Student: This site on a cutinase from Mycobacteriaceae offers a strand whose backbone needs hydrogen-bond partners, flanked by greasy helical surfaces. How can a 68-residue minibinder satisfy both?

The target is: MKYPADNQIDVGANDMSAHIQSMANSCPNTRLVPGGYSLGAAVTDVVLAVPTQMWGFTNPLPPGSDEHIAAVALFGNGSQWVGPITNFSPAYNDRTIELCHGDDPVCHPADPNTWEANWPQHLAGAYVSSGMVNQAADFVAGKLQ

The starting binder is: MRRATLILLSPDGSRTVYAELREDGTLRFVERLPDGPIINPIPVTDDDAIELAELLGREVFRRYLERQ

Co-folded model of the target and the binder:
Amino acid sequence: MKYPADNQIDVGANDMSAHIQSMANSCPNTRLVPGGYSLGAAVTDVVLAVPTQMWGFTNPLPPGSDEHIAAVALFGNGSQWVGPITNFSPAYNDRTIELCHGDDPVCHPADPNTWEANWPQHLAGAYVSSGMVNQAADFVAGKLQ
Amino acid sequence: MRRATLILLSPDGSRTVYAELREDGTLRFVERLPDGPIINPIPVTDDDAIELAELLGREVFRRYLERQ
Repeated sequence: MKYPADNQIDVGANDMSAHIQSMANSCPNTRLVPGGYSLGAAVTDVVLAVPTQMWGFTNPLPPGSDEHIAAVALFGNGSQWVGPITNFSPAYNDRTIELCHGDDPVCHPADPNTWEANWPQHLAGAYVSSGMVNQAADFVAGKLQ
Repeated sequence: MRRATLILLSPDGSRTVYAELREDGTLRFVERLPDGPIINPIPVTDDDAIELAELLGREVFRRYLERQ
């Protein structure tokens, strides 16, 4: 039986991991900034937090991959499923920004009866208009120095 | 010359959007699909989510270049 998360997260995680490995091998001096919004944040969390094969995630990052990753940016991440990346991947805890807008039900789990009313707080436009994308940009740019 | 690449997953979680800082200082966005089998159709792709990824990339590299 697979996790409640759908096959899209596993497919995306295998793909992101392959792209990180490809960049690390072909461009070893390039600093990488993986990240994402909503499902993309969950995919990123799996890639960085899960060090071994698990379920449909069959292409984990090899040890030492953290040397190529300068920062991580996550928006609207369903952190209740995996937990904050900093709890499972200490290599990234000083270089990760994880943002949850207001009462976004994806990353602030609450009474399921409130999810529909709070759903607009999860929309990408809310992250843009609230200034959280700019907040993440400040953080990430600082890590690229 | 400084080079950095943001690897941002598309809003549907199945595609990679690269934001590459080129050696001449210009920013390039590239969307890539994985090679291989049929991509599962996720119905959650929207213009605002793509705008979020592009805004992040632009504002990261604008700040990075200003601090050089």

Tutor: It pairs its first strand with target R31, V33 and G35, and lays a helix across target V133, A137 and V140. All structures and outcomes here are computed predictions, not measurements.

Student: The first variant is L8F+G13A. Binder L8 rests on target G35, while G13 grazes target Q8 and G12. What happens?

Tutor: The pair is predicted to boost binding and becomes the running best. F8 spreads over target G35, G36, Y37 and F75, while A13 adds a faint touch on target V43. The ring plausibly fills space above the glycines, though neither mutation is tested alone.

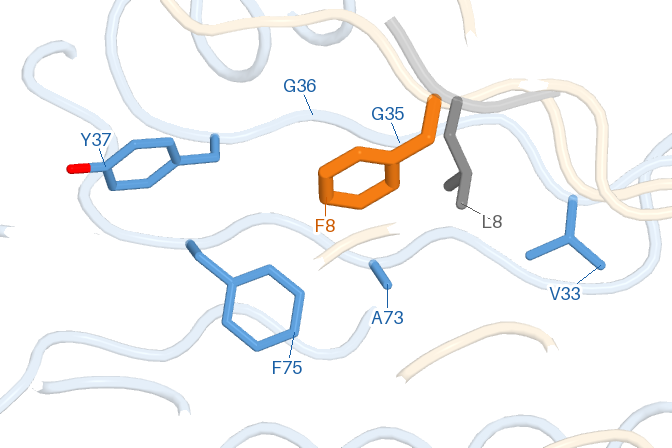
L8F near target G35, G36, Y37 and F75, with the old side chain gray, the new one orange and target residues blue. The close-ups each come from a single predicted structure, whose polar contacts are dashed; the discussion ignores those that don't recur across predictions.

Student: What about A13G+L56N? A13 has only those light contacts, and L56 lies against target F75, V133, A136 and A137.

Tutor: That is computed to be strongly unfavorable. No reliable bound arrangement emerges. A polar amide in a greasy patch is the likely problem, but the restored glycine may contribute.

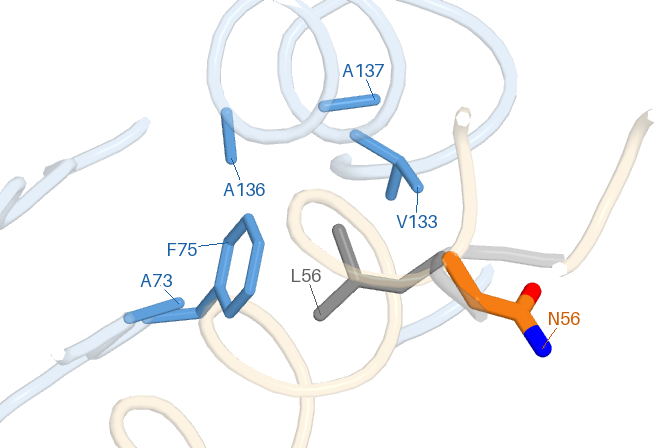
L56N laid onto the earlier pose, beside target F75, V133, A136 and A137.

Student: Binder L6 leans on target V33. How does L6F do?

Tutor: It is predicted to be harmful, so leucine stays. The ring also reaches target V140, but binder R2, A4 and T5 lose contacts with target N29, R31 and M23. Extra bulk may disturb the strand's seating.

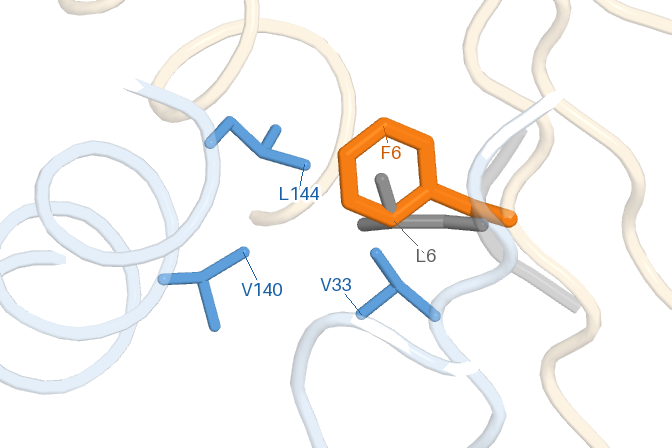
L6F with target V33, V140 and L144.

Student: And I7T+D48E? I7 pairs its backbone with target V33 and G35, and D48 skims target A124.

Tutor: Together they are predicted to diminish binding sharply. T7 keeps those backbone bonds and E48 only brushes target L123, A124 and G125, but the bonds from binder R2 to target R31 and binder L9 to target Y37 disappear. Strand pairing seems to loosen, with neither mutation isolated.

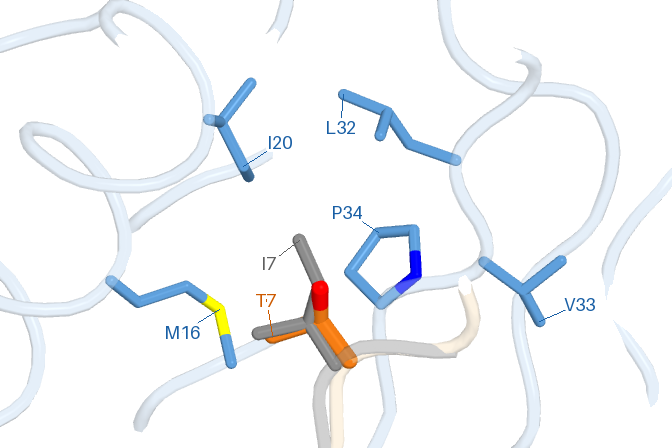
I7T among target M16, I20, L32, V33 and P34.

Student: Binder R32 forms a salt bridge with target D15 and contacts target H19, while P37 has no lasting partner. What comes of R32T+P37Y?

Tutor: The predicted effect is neutral, and the running best stands. T32 gives up those contacts, and binder Y37 just grazes target K2 and Q8. The salt bridge may be dispensable, unless the tyrosine compensates.

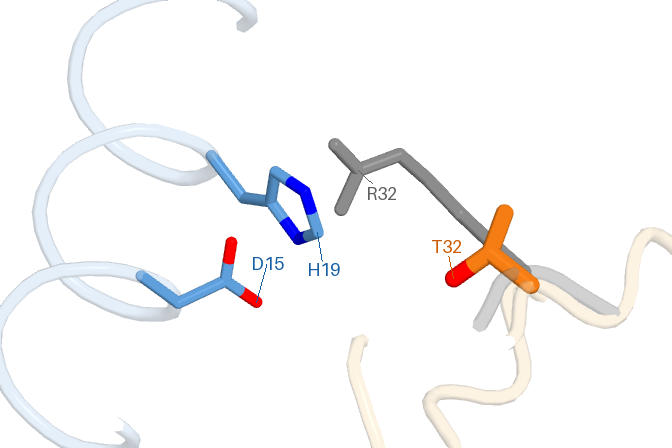
R32T with target D15 and H19.

Student: In the binder helix, V60 meets target A137 and V140. What does V60F do?

Tutor: It is computed to be unfavorable and is dropped. F60 additionally reaches target V33 and L144, but binder A4 leaves target R31. Perhaps the ring crowds the neighboring strand.

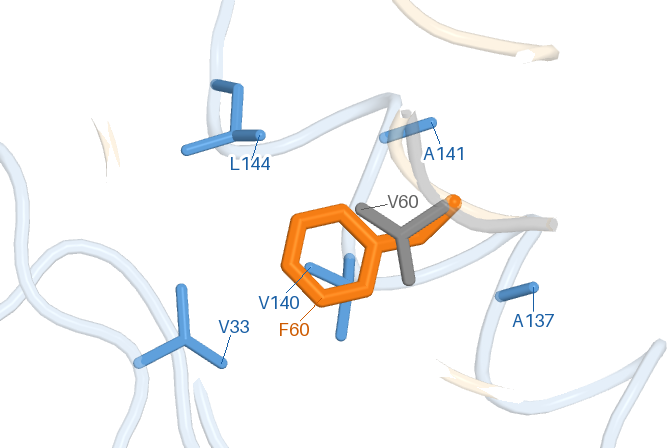
V60F among target V33, A137, V140 and L144.

Student: Binder P11 sits in a loop against target Y37, its backbone bonded to target L39. How about P11A?

Tutor: This is predicted to be highly beneficial and is carried forward. A11 keeps both interactions, while binder A13, V44 and R67 gain contact with target L39, W119 and A141, respectively. Releasing proline's backbone constraint may let the binder settle more closely.

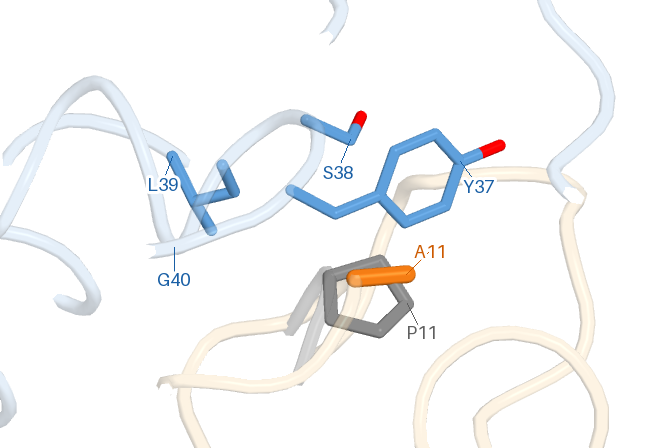
P11A beside target Y37, S38, L39 and G40.

Student: On this new background, what does L6F do? L6 still rests on target V33.

Tutor: It is predicted to be severely deleterious. F6 now faces target M23, T30 and L32 and bonds through its backbone to target V33, while binder R2 loses its hydrogen bonds. The strand appears to slip out of register, again suggesting that phenylalanine fits leucine's space poorly.

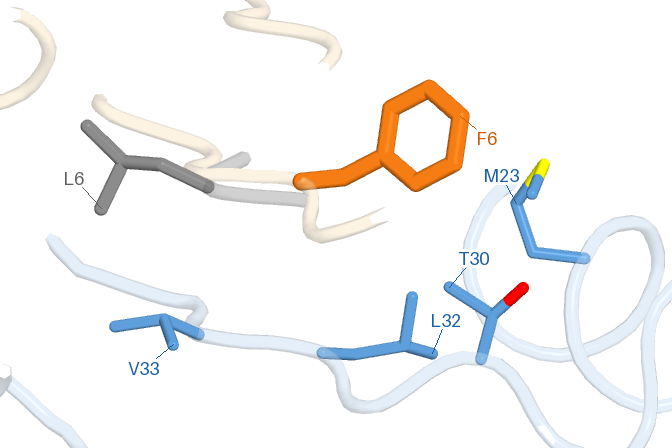
L6F with target M23, T30, L32 and V33.

Student: Consider R2E+D12T. R2 hydrogen-bonds to target N29 and R31, despite sharing the latter's charge, and D12 has a backbone hydrogen bond with target Q8.

Tutor: Predicted binding is greatly diminished. E2 scarcely reaches target N29, T12 only brushes target Q8 and L39, and binder A11 loses its backbone bond to target L39. Relieving charge repulsion apparently cannot repay the losses at both ends of the strand, though either mutation could be responsible.

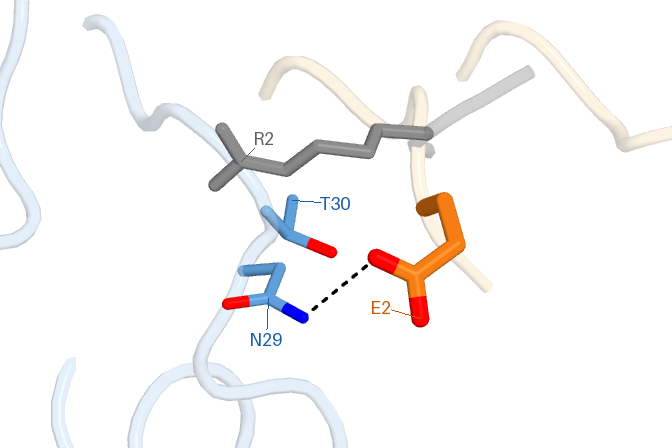
R2E near target N29 and T30, with the old binder laid onto the new pose.

Student: Binder R67 makes a salt bridge with target D138 and touches target A141. What about R67Q?

Tutor: It is predicted to be harmless, but is not adopted. Q67 rests against target Q145 and hydrogen-bonds to it, while binder R63 picks up target A141. That looks like an even trade.

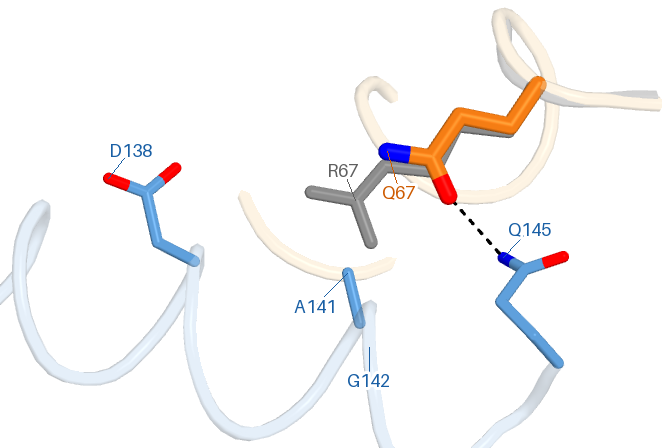
R67Q with target D138, A141 and Q145.

Student: How does F8L+R32K fare? F8 covers target G35, G36, Y37 and F75, and R32 lies against target H19.

Tutor: The combination is computed to be very unfavorable. K32 keeps target H19 and forms a salt bridge with target D15, but L8 turns toward target I20 and bonds to the backbone of target V33 and G35. The ring may help hold the strand in register, although the starting design manages with leucine and R32K clouds the comparison.

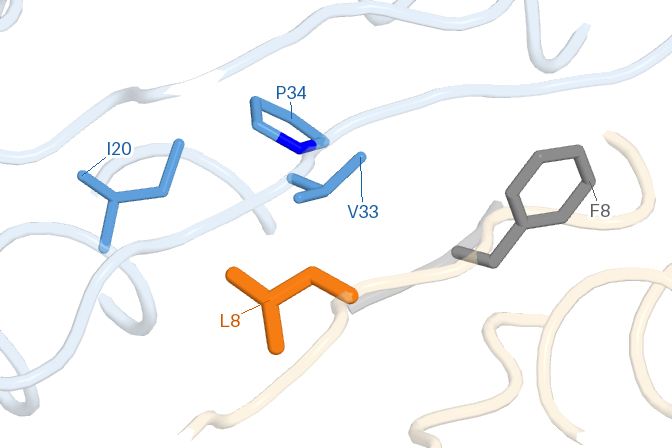
F8L near target I20, V33 and P34, with the old binder laid onto the new pose.

Student: And F8D+S10D? F8 covers that same patch, and S10 pairs its backbone with target G40.

Tutor: This variant is predicted to be very harmful. There is no trustworthy pose from which to read contacts. Burying charged carboxylates is costly, which could explain trouble at either position.

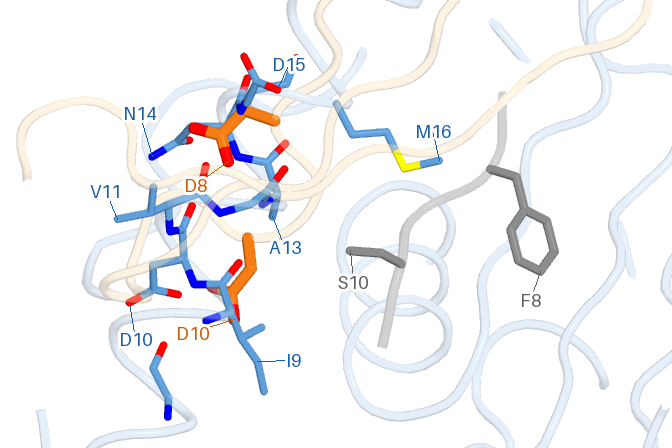
F8D+S10D laid onto the earlier pose, with target residues including D6, D10, D15 and M16.

Student: Binder L55 sits against target V128 and V133. Does L55M matter?

Tutor: It comes out neutral in the predictions, so leucine remains. M55 touches the same valines, and binder R63 gains a hydrogen bond to target N134. A similarly sized hydrophobic side chain seems to serve equally well.

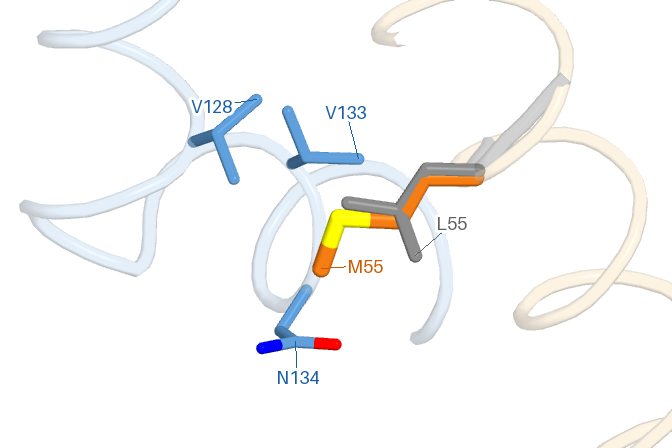
L55M with target V128, V133 and N134.

Student: P41, in a binder loop, has no consistent target contact. What happens with P41V?

Tutor: It is predicted to diminish binding substantially. V41 meets target P4, but binder R2 loses its hydrogen bonds to target N29 and R31. The local contact doesn't explain this; proline may be holding the loop in shape.

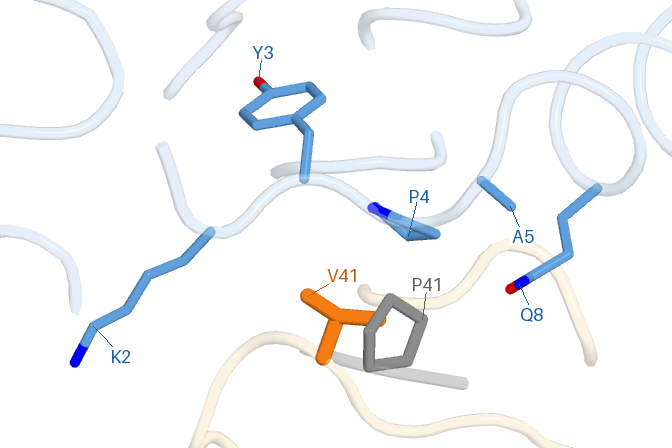
P41V near target K2, Y3, P4, A5 and Q8.

Student: Binder A49, in the helix, touches target Y37. What about A49S?

Tutor: That is predicted to be helpful and joins the running best. S49 still touches target Y37, and binder L52 now does too, while binder V44 leaves target W119. A subtle helix adjustment may be responsible, since serine shows no new hydrogen bond to the target.

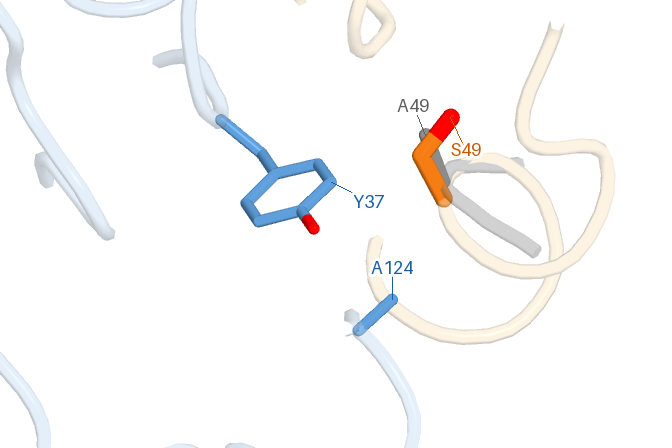
A49S with target Y37 and A124.

Student: Next door, binder D48 makes only glancing contact with target A124. What does D48F bring?

Tutor: It is computed to be neutral and is left behind. F48 hardly reaches that alanine either, so this position probably matters little. That hints, without proof, that I7T drives the I7T+D48E result.

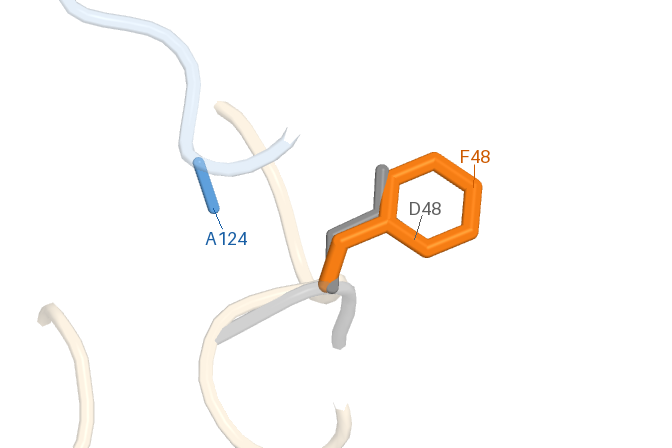
D48F beside target A124.

Student: L21, on the binder's second strand, just brushes target R31. How does L21A turn out?

Tutor: The mutation is predicted to be deleterious. A21 has no steady partner, and binder R3 and A4 each lose an interaction with target R31. Leucine may support the first strand from within the binder's fold.

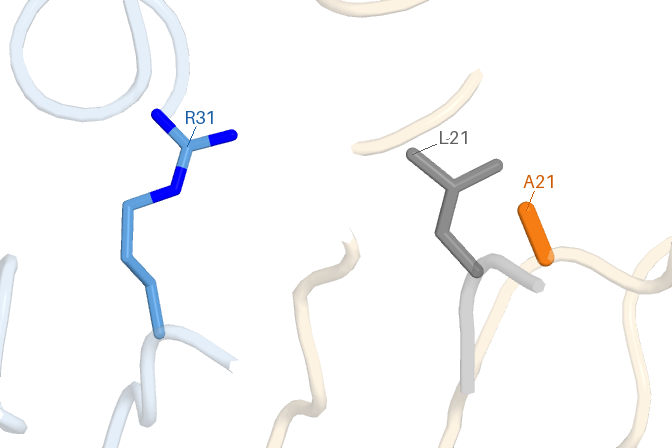
L21A with target R31.

Student: What about L55N, where binder L55 lies on target V128 and V133?

Tutor: It is computed to be highly unfavorable. N55 keeps target V133 but loses V128. Since methionine is tolerated, asparagine is probably too short and polar for this patch.

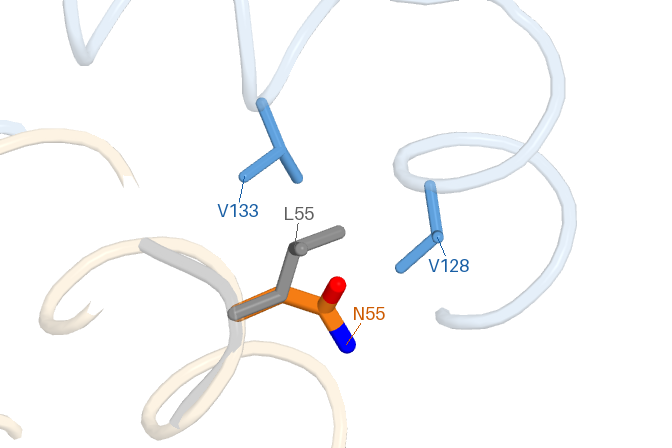
L55N with target V128 and V133.

Student: Which design is best overall?

Tutor: L8F+P11A+G13A+A49S, which is predicted to bind far better than the start. Its sequence is: MRRATLIFLSADASRTVYAELREDGTLRFVERLPDGPIINPIPVTDDDSIELAELLGREVFRRYLERQ

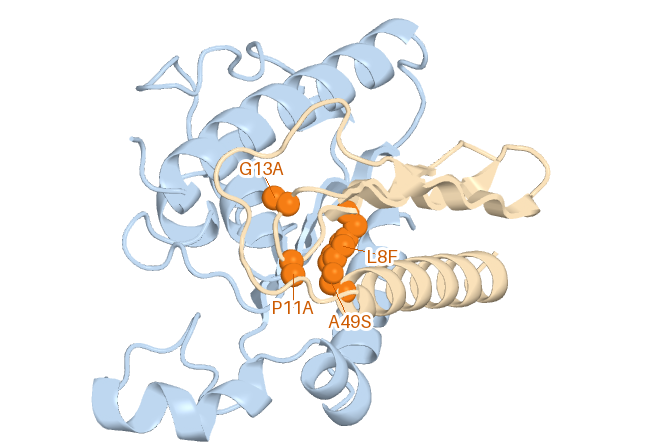
The final complex, with the target pale blue, the binder pale orange and side chains that differ from the start as orange spheres.

Student: So what does this target want from a binder?

Tutor: The predictions favor a strand and adjoining loops held in register along target R31 through G40. They prefer leucine to phenylalanine at binder position 6, and alanine to proline at 11. Paired mutations also suggest keeping R2, I7 and an aromatic ring at 8 over target G35, G36, Y37 and F75.

On the binder helix, they favor aliphatic L52, L55, L56 and V60 against the greasy surface around target F75, V128, V133 and V140, with serine at 49 beside target Y37. Binder positions 48 and 67 tolerate the changes tried, whereas L21 and P41 seem worth keeping despite scant target contact. The predictions argue against extra bulk at 6 and 60, against asparagine at 55 and probably 56, and against paired aspartates at 8 and 10.